# An antibody Fv against a helix-turn-helix protein

The target, a helix-turn-helix protein from Alphaproteobacteria: MRNMPPERRARLDAMTDDEIERRALEDPDAQPMTDEELARAVAGRSVRLSRQRDGLSQPEFAARYALPLDTVVALEAGSLLPDPALEAYLGAIERDPQSVLRSLAESVR

The starting antibody Fv: VH: QVQLVQSGAEVKKPGASVKVSCKASGYNILYYPTHWVRQAPGQGLEWMGYIYLYRDLIEYNQKFKDRVTMTRDTSTSTVYMELSSLRSEDTAVYYCARERLLDYTLKYWGQGTLVTVSS VL: DVVMTQSPLSLPVTLGQPASISCRSSQSLLDELGYNYLHWFQQRPGQSPRRLIYKDSNLDSGVPDRFSGSGSGTDFTLKISRVEAEDVGVYYCSQNYHFPWTFGGGTKVEIK

In silico complex, binder last:
Amino acid sequence: MRNMPPERRARLDAMTDDEIERRALEDPDAQPMTDEELARAVAGRSVRLSRQRDGLSQPEFAARYALPLDTVVALEAGSLLPDPALEAYLGAIERDPQSVLRSLAESVR
Amino acid sequence: QVQLVQSGAEVKKPGASVKVSCKASGYNILYYPTHWVRQAPGQGLEWMGYIYLYRDLIEYNQKFKDRVTMTRDTSTSTVYMELSSLRSEDTAVYYCARERLLDYTLKYWGQGTLVTVSS
Amino acid sequence: DVVMTQSPLSLPVTLGQPASISCRSSQSLLDELGYNYLHWFQQRPGQSPRRLIYKDSNLDSGVPDRFSGSGSGTDFTLKISRVEAEDVGVYYCSQNYHFPWTFGGGTKVEIK
Repeated sequence: MRNMPPERRARLDAMTDDEIERRALEDPDAQPMTDEELARAVAGRSVRLSRQRDGLSQPEFAARYALPLDTVVALEAGSLLPDPALEAYLGAIERDPQSVLRSLAESVR
Repeated sequence: QVQLVQSGAEVKKPGASVKVSCKASGYNILYYPTHWVRQAPGQGLEWMGYIYLYRDLIEYNQKFKDRVTMTRDTSTSTVYMELSSLRSEDTAVYYCARERLLDYTLKYWGQGTLVTVSS
Repeated sequence: DVVMTQSPLSLPVTLGQPASISCRSSQSLLDELGYNYLHWFQQRPGQSPRRLIYKDSNLDSGVPDRFSGSGSGTDFTLKISRVEAEDVGVYYCSQNYHFPWTFGGGTKVEIK
């Protein structure tokens, strides 16, 4: 067994059955999501599902939809909270990618 | 506690349809895709598709797209997979599974539903 | 579709000895942050698959540390440092970076 910081070990030794159960429930997958956690999860999943539908890598998806690569990567990792405009754009890509692509092509002079 | 409970085993004749249910508890099925994976006897795992209620997205593996339908009943926290035009090679255990947050891998699995297709 | 090729298909092993399972992907599973979207599942007879390792090398909670994963882009390895009787079963690699999601053919671990 690895050595544990003394303060963490003392905390574990003092935990009640209710506290042990509560800590097990702190697993992010087993907890209710906050509004921000939900927004990040929805955005990341939107990128992932849209990218996978077309068989694209993250760089290919970023290039196709005129998004910064760092933004695509951060979204898919769940570390970026999208602003409302980005959220709307991701939704548009998800619902009607052909319309988005047509609009992007028309904007090129 | 995240838990997925599936309906019981089914015996079907070729050409019939089967509808397998997957009841979720411990989380809101709206926000997590529910996937379906099957396993023929003595064979490996085969991904069939997912249903994602929050975005009204359903994606099917192209192999099944003409025969599989995924639906839900949010009032009972239940997702359904229906496979039509059954053949003997559709004999398999059918699993529902939920993704883990942010890594998207299938951490939570139902107990499986054996569907036997025989004449 | 991304093809996941496992070897060996059958792995008889002596209790207490190491075991090693290989998985090769027909396409890279590496994202721009350096994460491999390659996962390992264990399935005991008559049971549902159980996640062992996610994103190449991360042990799921409750998985013994005698299990480890490693790899790069297309070549991945699951190791069991000392096989125990409870480790009998079929091991699958899986990718979820490319659509459709695919699994390897499985490696059956048996005690000989």

Residues are numbered sequentially along each chain. Antibody residues are marked heavy or light, and the others belong to the target. The site centers on a helix bearing Ala41, Val42, Arg45, Arg48, Leu49 and Gln52. The heavy chain also reaches Asp29 and Met33, while the light chain covers Gln58 and Val73.

Every structure and binding effect described here is a computational prediction, not a measurement. Each design makes one substitution in the parent sequence, the best found up to that point.

## The polar rim

The first design puts aspartate in place of heavy Glu59, a CDR-H2 residue with no lasting target contact. The change seems not to matter for predicted binding, and the parent sequence stands. Aspartate forms a salt bridge with Arg53 as the pose shifts, but an ion pair at the rim may barely repay the cost of shedding water.

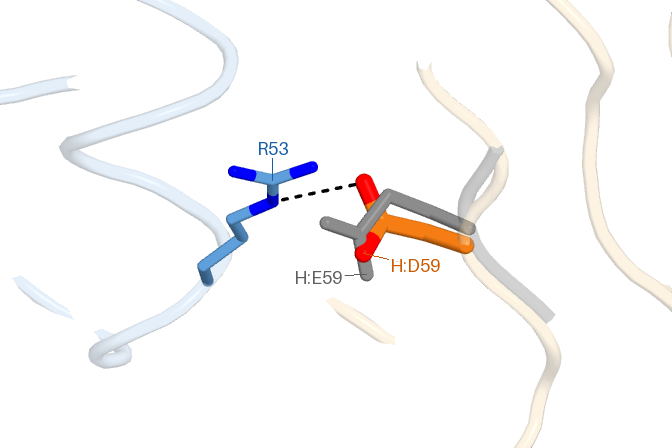
Aspartate in place of heavy Glu59 near Arg53, with the old side chain gray, the new one orange and the target's residues blue. These views use one predicted model apiece and draw its polar contacts as dashes; only those that persist from model to model count as bonds in the text.

Next comes glutamine in place of light Asp31, which grazes Gln58 from CDR-L1. Relative to the parent sequence, this seems to favor complex formation in the model, and it is carried forward. Glutamine also only grazes Gln58, so local contact does not explain the gain. Farther off, heavy Glu99 gains a salt bridge with Arg48, while light Asn96 loses a backbone hydrogen bond to it.

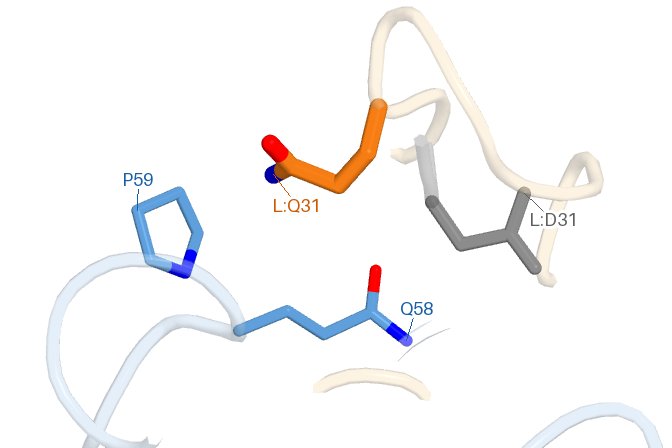
Glutamine in place of light Asp31, with Gln58 and Pro59.

## The central helix and the Val73 patch

Heavy Tyr104, in CDR-H3, lies against Arg45, Arg48 and Glu76. In this binder, glutamate in its place reduces predicted binding, and tyrosine stays. The carboxylate pairs with both arginines, but the Glu76 contact goes, the pose shifts and heavy Arg98 loses its salt bridge with Asp29. Complementary charge apparently cannot replace a broad ring lying along the arginine side chains.

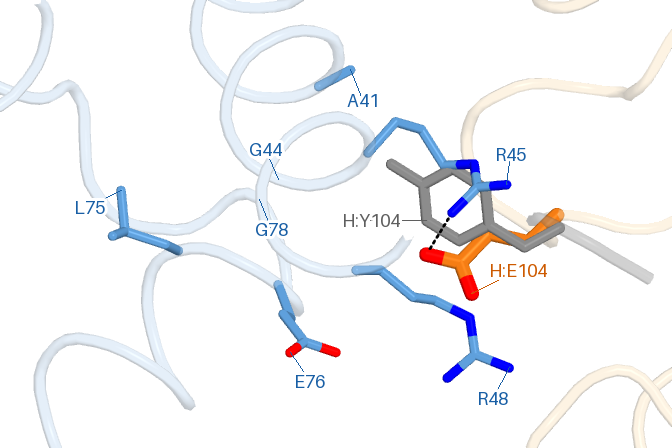
Glutamate in place of heavy Tyr104, with target residues including Arg45, Arg48 and Glu76.

The following design has isoleucine in place of light Leu33, a CDR-L1 residue resting on Val73. The substitution enhances computed affinity for the target and joins the parent sequence. Isoleucine keeps Val73 and adds Asp70, while heavy Leu102 gains contact with Arg40. Branching nearer the backbone may fit the same hydrophobic bulk more closely to this helical surface.

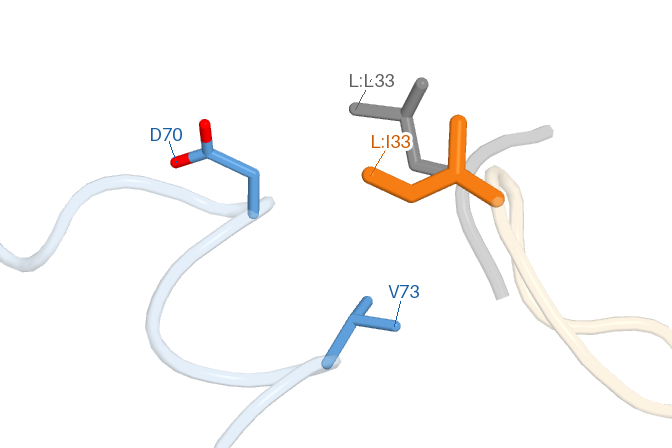
Isoleucine in place of light Leu33, with Asp70 and Val73.

In CDR-H2, tryptophan is tried in place of heavy Tyr52, which touches Arg45 and Leu49. The variant's predicted affinity is higher than that of the parent sequence, which it replaces. The indole keeps Arg45 and trades Leu49 for Ala41 and Val42, and nearby heavy Tyr54 reaches Leu38. The larger ring probably covers more of the nonpolar surface that these small residues offer.

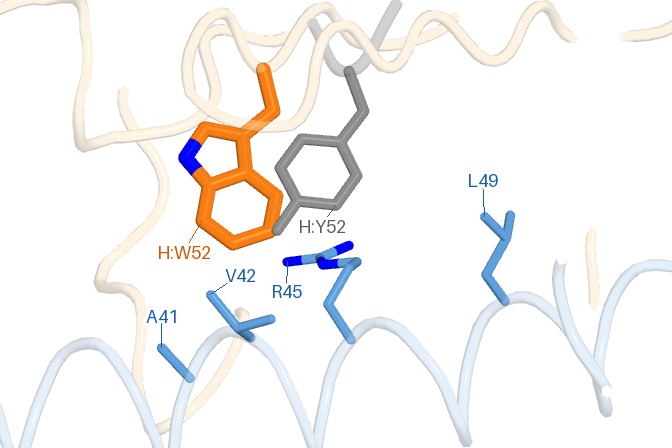
Tryptophan in place of heavy Tyr52, with Ala41, Val42, Arg45 and Leu49.

## CDR-H3 against Arg45 and Ala41

Heavy Glu99 forms a salt bridge with Arg45. Aspartate in its place seems to diminish modelled affinity sharply and is set aside. The bridge survives, but heavy Tyr50 loses Arg45, heavy Arg55 loses Val42 and light Ile33 loses Asp70. Making the same ion pair with one less methylene may pull the surrounding contacts out of register.

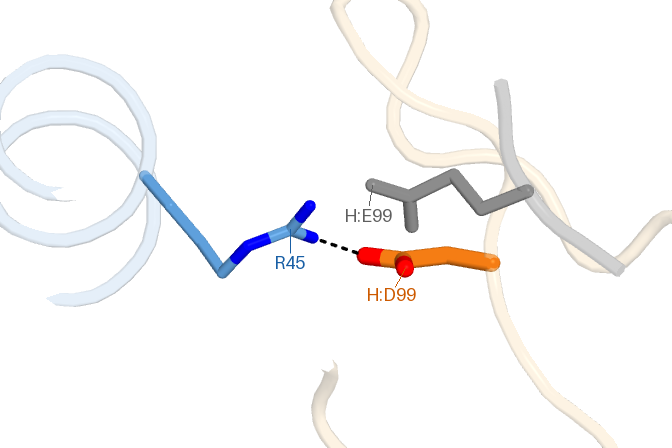
Aspartate in place of heavy Glu99, with Arg45.

Another design places glutamine at heavy position 102, where leucine nestles against Glu37, Arg40 and Ala41. This seems to hurt predicted binding badly, and leucine remains. Glutamine leaves all three for Met33, and the pose shifts. A polar amide is probably ill suited to a niche formed by alanine and the aliphatic parts of charged side chains.

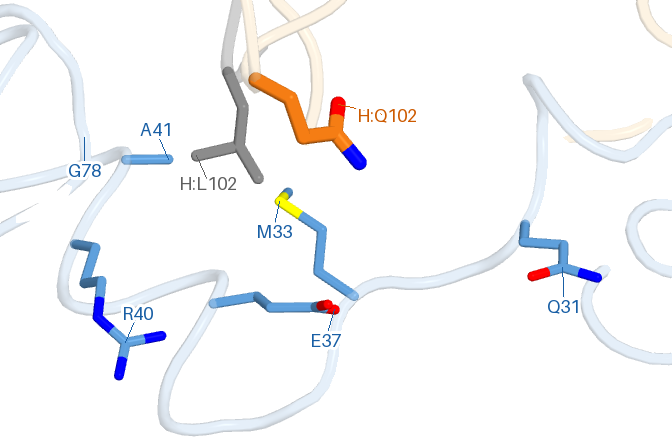
Glutamine in place of heavy Leu102, with target residues including Met33, Glu37, Arg40 and Ala41.

Isoleucine is then tried in place of the same heavy Leu102. Relative to the parent sequence, it is predicted to disfavor complex formation strongly and is not kept. It too loses Glu37, Arg40 and Ala41, and only brushes Pro28 and Ala77. Since a polar replacement and a nonpolar isomer both fare poorly, the niche appears to need leucine's shape as well as its hydrophobicity.

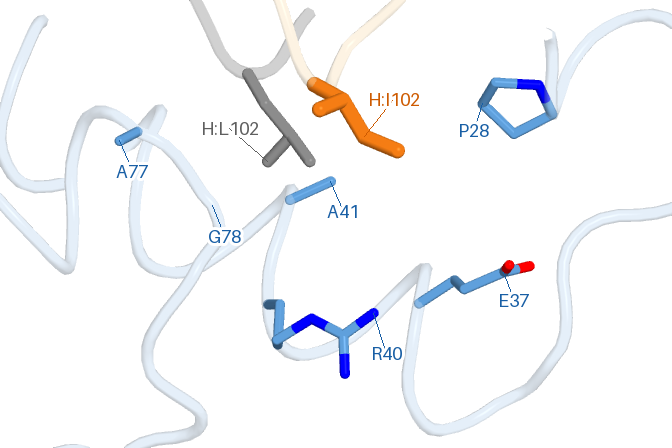
Isoleucine in place of heavy Leu102, with target residues including Pro28, Arg40, Ala41 and Ala77.

## The light chain around Gln58

Light Tyr97, in CDR-L3, lies against Arg51, Ser57 and Gln58. It makes backbone hydrogen bonds with Arg51 and Gln52 and another to the main chain of Gln58. Asparagine in its place greatly reduces predicted binding, so the parent sequence is unchanged. Only the backbone bond to Gln52 persists, and the pose shifts. The short amide presumably supplies neither the ring's surface nor the hydroxyl's reach.

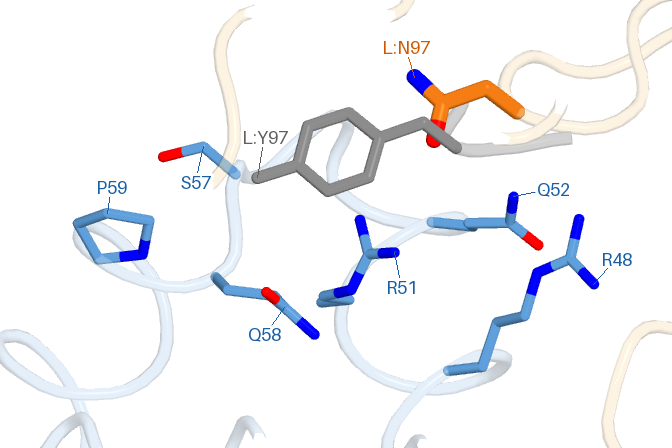
Asparagine in place of light Tyr97, with target residues including Arg51, Gln52, Ser57 and Gln58.

The next design has glutamate in place of light Tyr37, a CDR-L1 residue that touches Arg48 and hydrogen-bonds to Gln58 and Glu76. The substitution reduces computed affinity and is dropped. Glutamate makes a salt bridge with Arg48, but both hydrogen bonds vanish and the pose moves. As at heavy position 104, a new ion pair seems a poor exchange for a tyrosine serving several partners.

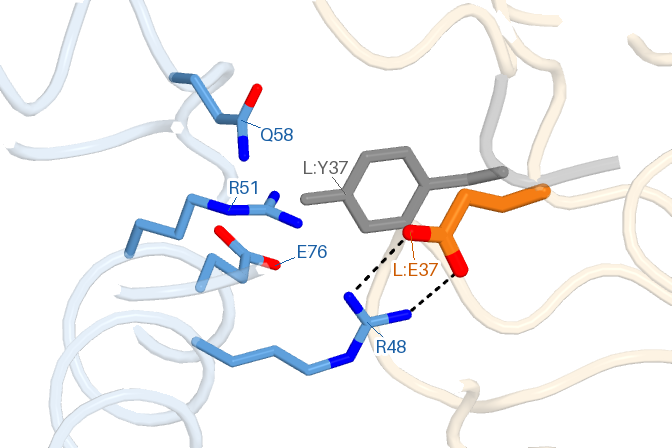
Glutamate in place of light Tyr37, with Arg48, Arg51, Gln58 and Glu76.

## CDR-H3 from Asp29 to Arg48

Heavy Asp103 makes no persistent contact with the target. With glutamate in its place, predicted affinity is higher, and this design becomes the parent sequence. Glutamate makes no steady contact either, but its neighbors gain some: heavy Leu102 meets Gly78, and heavy Tyr104 touches Glu76 and hydrogen-bonds to the Gly44 backbone. The benefit may be indirect, arising from how the loop sits.

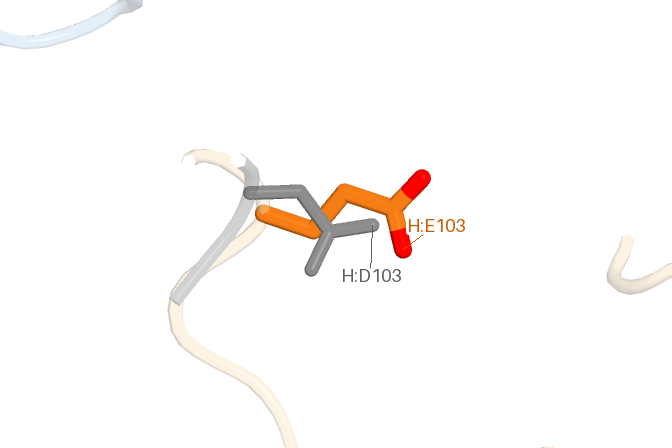
Glutamate in place of heavy Asp103, with no target residue close enough to be drawn.

Histidine is tried in place of heavy Arg100, which lies against Asp29 and forms a salt bridge with it. The change seems to diminish modelled affinity steeply, and arginine is retained. Histidine scarcely reaches Asp29, the pose shifts and heavy Trp52 loses Ala41. Being shorter and mostly uncharged at neutral pH, histidine probably cannot hold this acidic anchor.

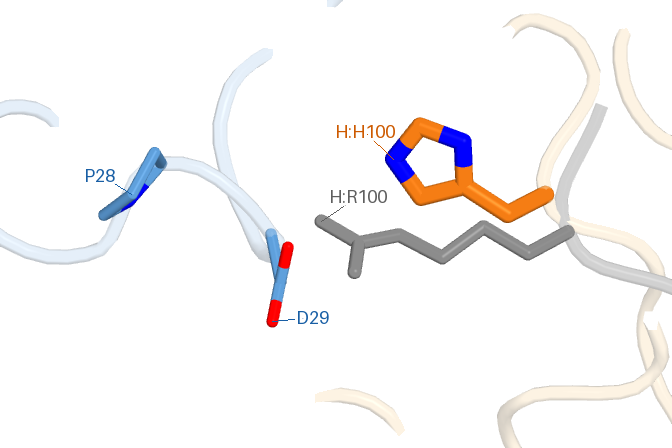
Histidine in place of heavy Arg100, with Pro28 and Asp29.

Arginine is then placed at heavy position 104, where tyrosine now touches Arg45, Arg48 and Glu76 and bonds to the backbone of Gly44 and Glu76. This seems to hurt predicted binding severely and is not adopted. The arginine keeps only Arg48, bringing like charges together, and the pose shifts. Both charged replacements probably suffer from losing the ring, with repulsion a likely further cost here.

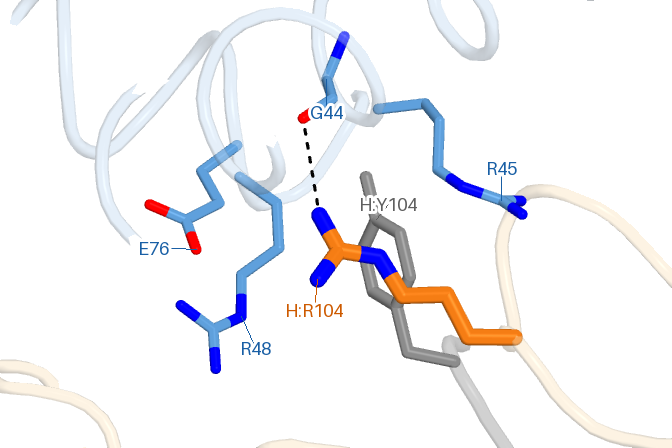
Arginine in place of heavy Tyr104, with Gly44, Arg45, Arg48 and Glu76.

## CDR-L1 and CDR-H1 at the margins

Light Tyr35 rests against Val73 and Ala77. Histidine in its place seems to leave complex formation about the same in the model, and the parent sequence stands. Histidine has no stable target contact, while light Gln31 gains Gln58 and light Tyr37 gains Glu76. Either these gains compensate or the original contact contributes little.

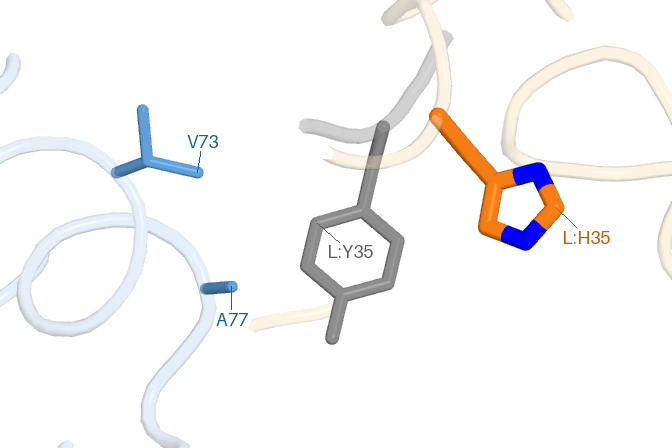
Histidine in place of light Tyr35, with Val73 and Ala77.

Serine is tried in place of heavy Tyr31, which touches Met33 and Leu38. In this binder, the substitution does not appreciably alter predicted binding, and tyrosine is kept. Serine only skims Met33. The ring may be dispensable because, in the parent sequence, heavy Tyr32 and Leu101 also cover Met33, and heavy Tyr54 covers Leu38.

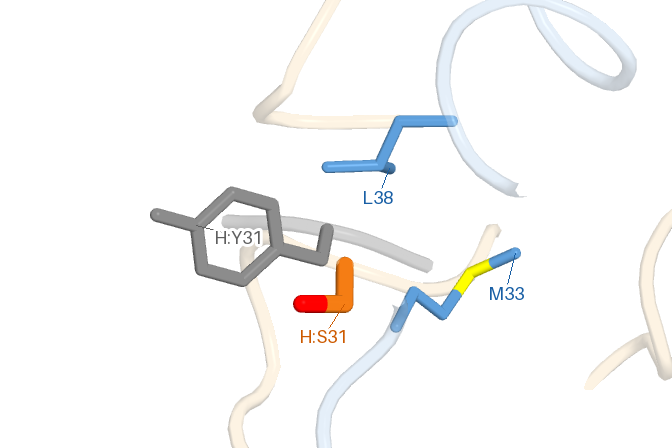
Serine in place of heavy Tyr31, with Met33 and Leu38.

## The assembled interface

The best design overall carries light Gln31, light Ile33, heavy Trp52 and heavy Glu103. Its predicted binding is far better than that of the starting Fv, and its interface is modelled with confidence.

Its sequence: VH: QVQLVQSGAEVKKPGASVKVSCKASGYNILYYPTHWVRQAPGQGLEWMGYIWLYRDLIEYNQKFKDRVTMTRDTSTSTVYMELSSLRSEDTAVYYCARERLLEYTLKYWGQGTLVTVSS VL: DVVMTQSPLSLPVTLGQPASISCRSSQSLLQEIGYNYLHWFQQRPGQSPRRLIYKDSNLDSGVPDRFSGSGSGTDFTLKISRVEAEDVGVYYCSQNYHFPWTFGGGTKVEIK

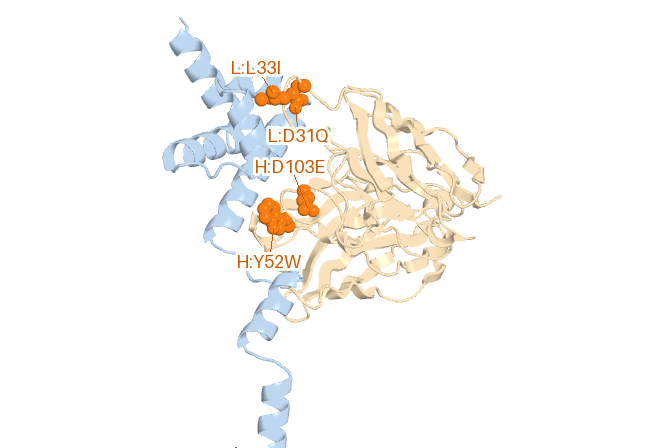
The final complex, with the target pale blue, the binder pale orange and the side chains that differ from the start as orange spheres.

## What the target asks of a binder

The predictions favor aromatic side chains along the central helix: tryptophan at heavy 52 over Ala41, Val42 and Arg45, and tyrosine at heavy 104 against Arg45 and Arg48. They also favor tyrosines at light 37 and 97, where rings and hydroxyls can engage the surface around Gln58. Aliphatic shape is specific to each position, with leucine preferred at heavy 102 and isoleucine at light 33.

Two charged anchors are favored with their full reach: heavy Glu99 for Arg45 and heavy Arg100 for Asp29. Glutamine at light 31 and glutamate at heavy 103 are preferred to aspartate, possibly for indirect reasons. Heavy 31, heavy 59 and light 35 tolerate the replacements tried.

The predictions argue against shortening the charged anchors, placing a positive charge beside Arg48, or trading a well-connected tyrosine for a short amide or an acid, even when the acid forms new salt bridges.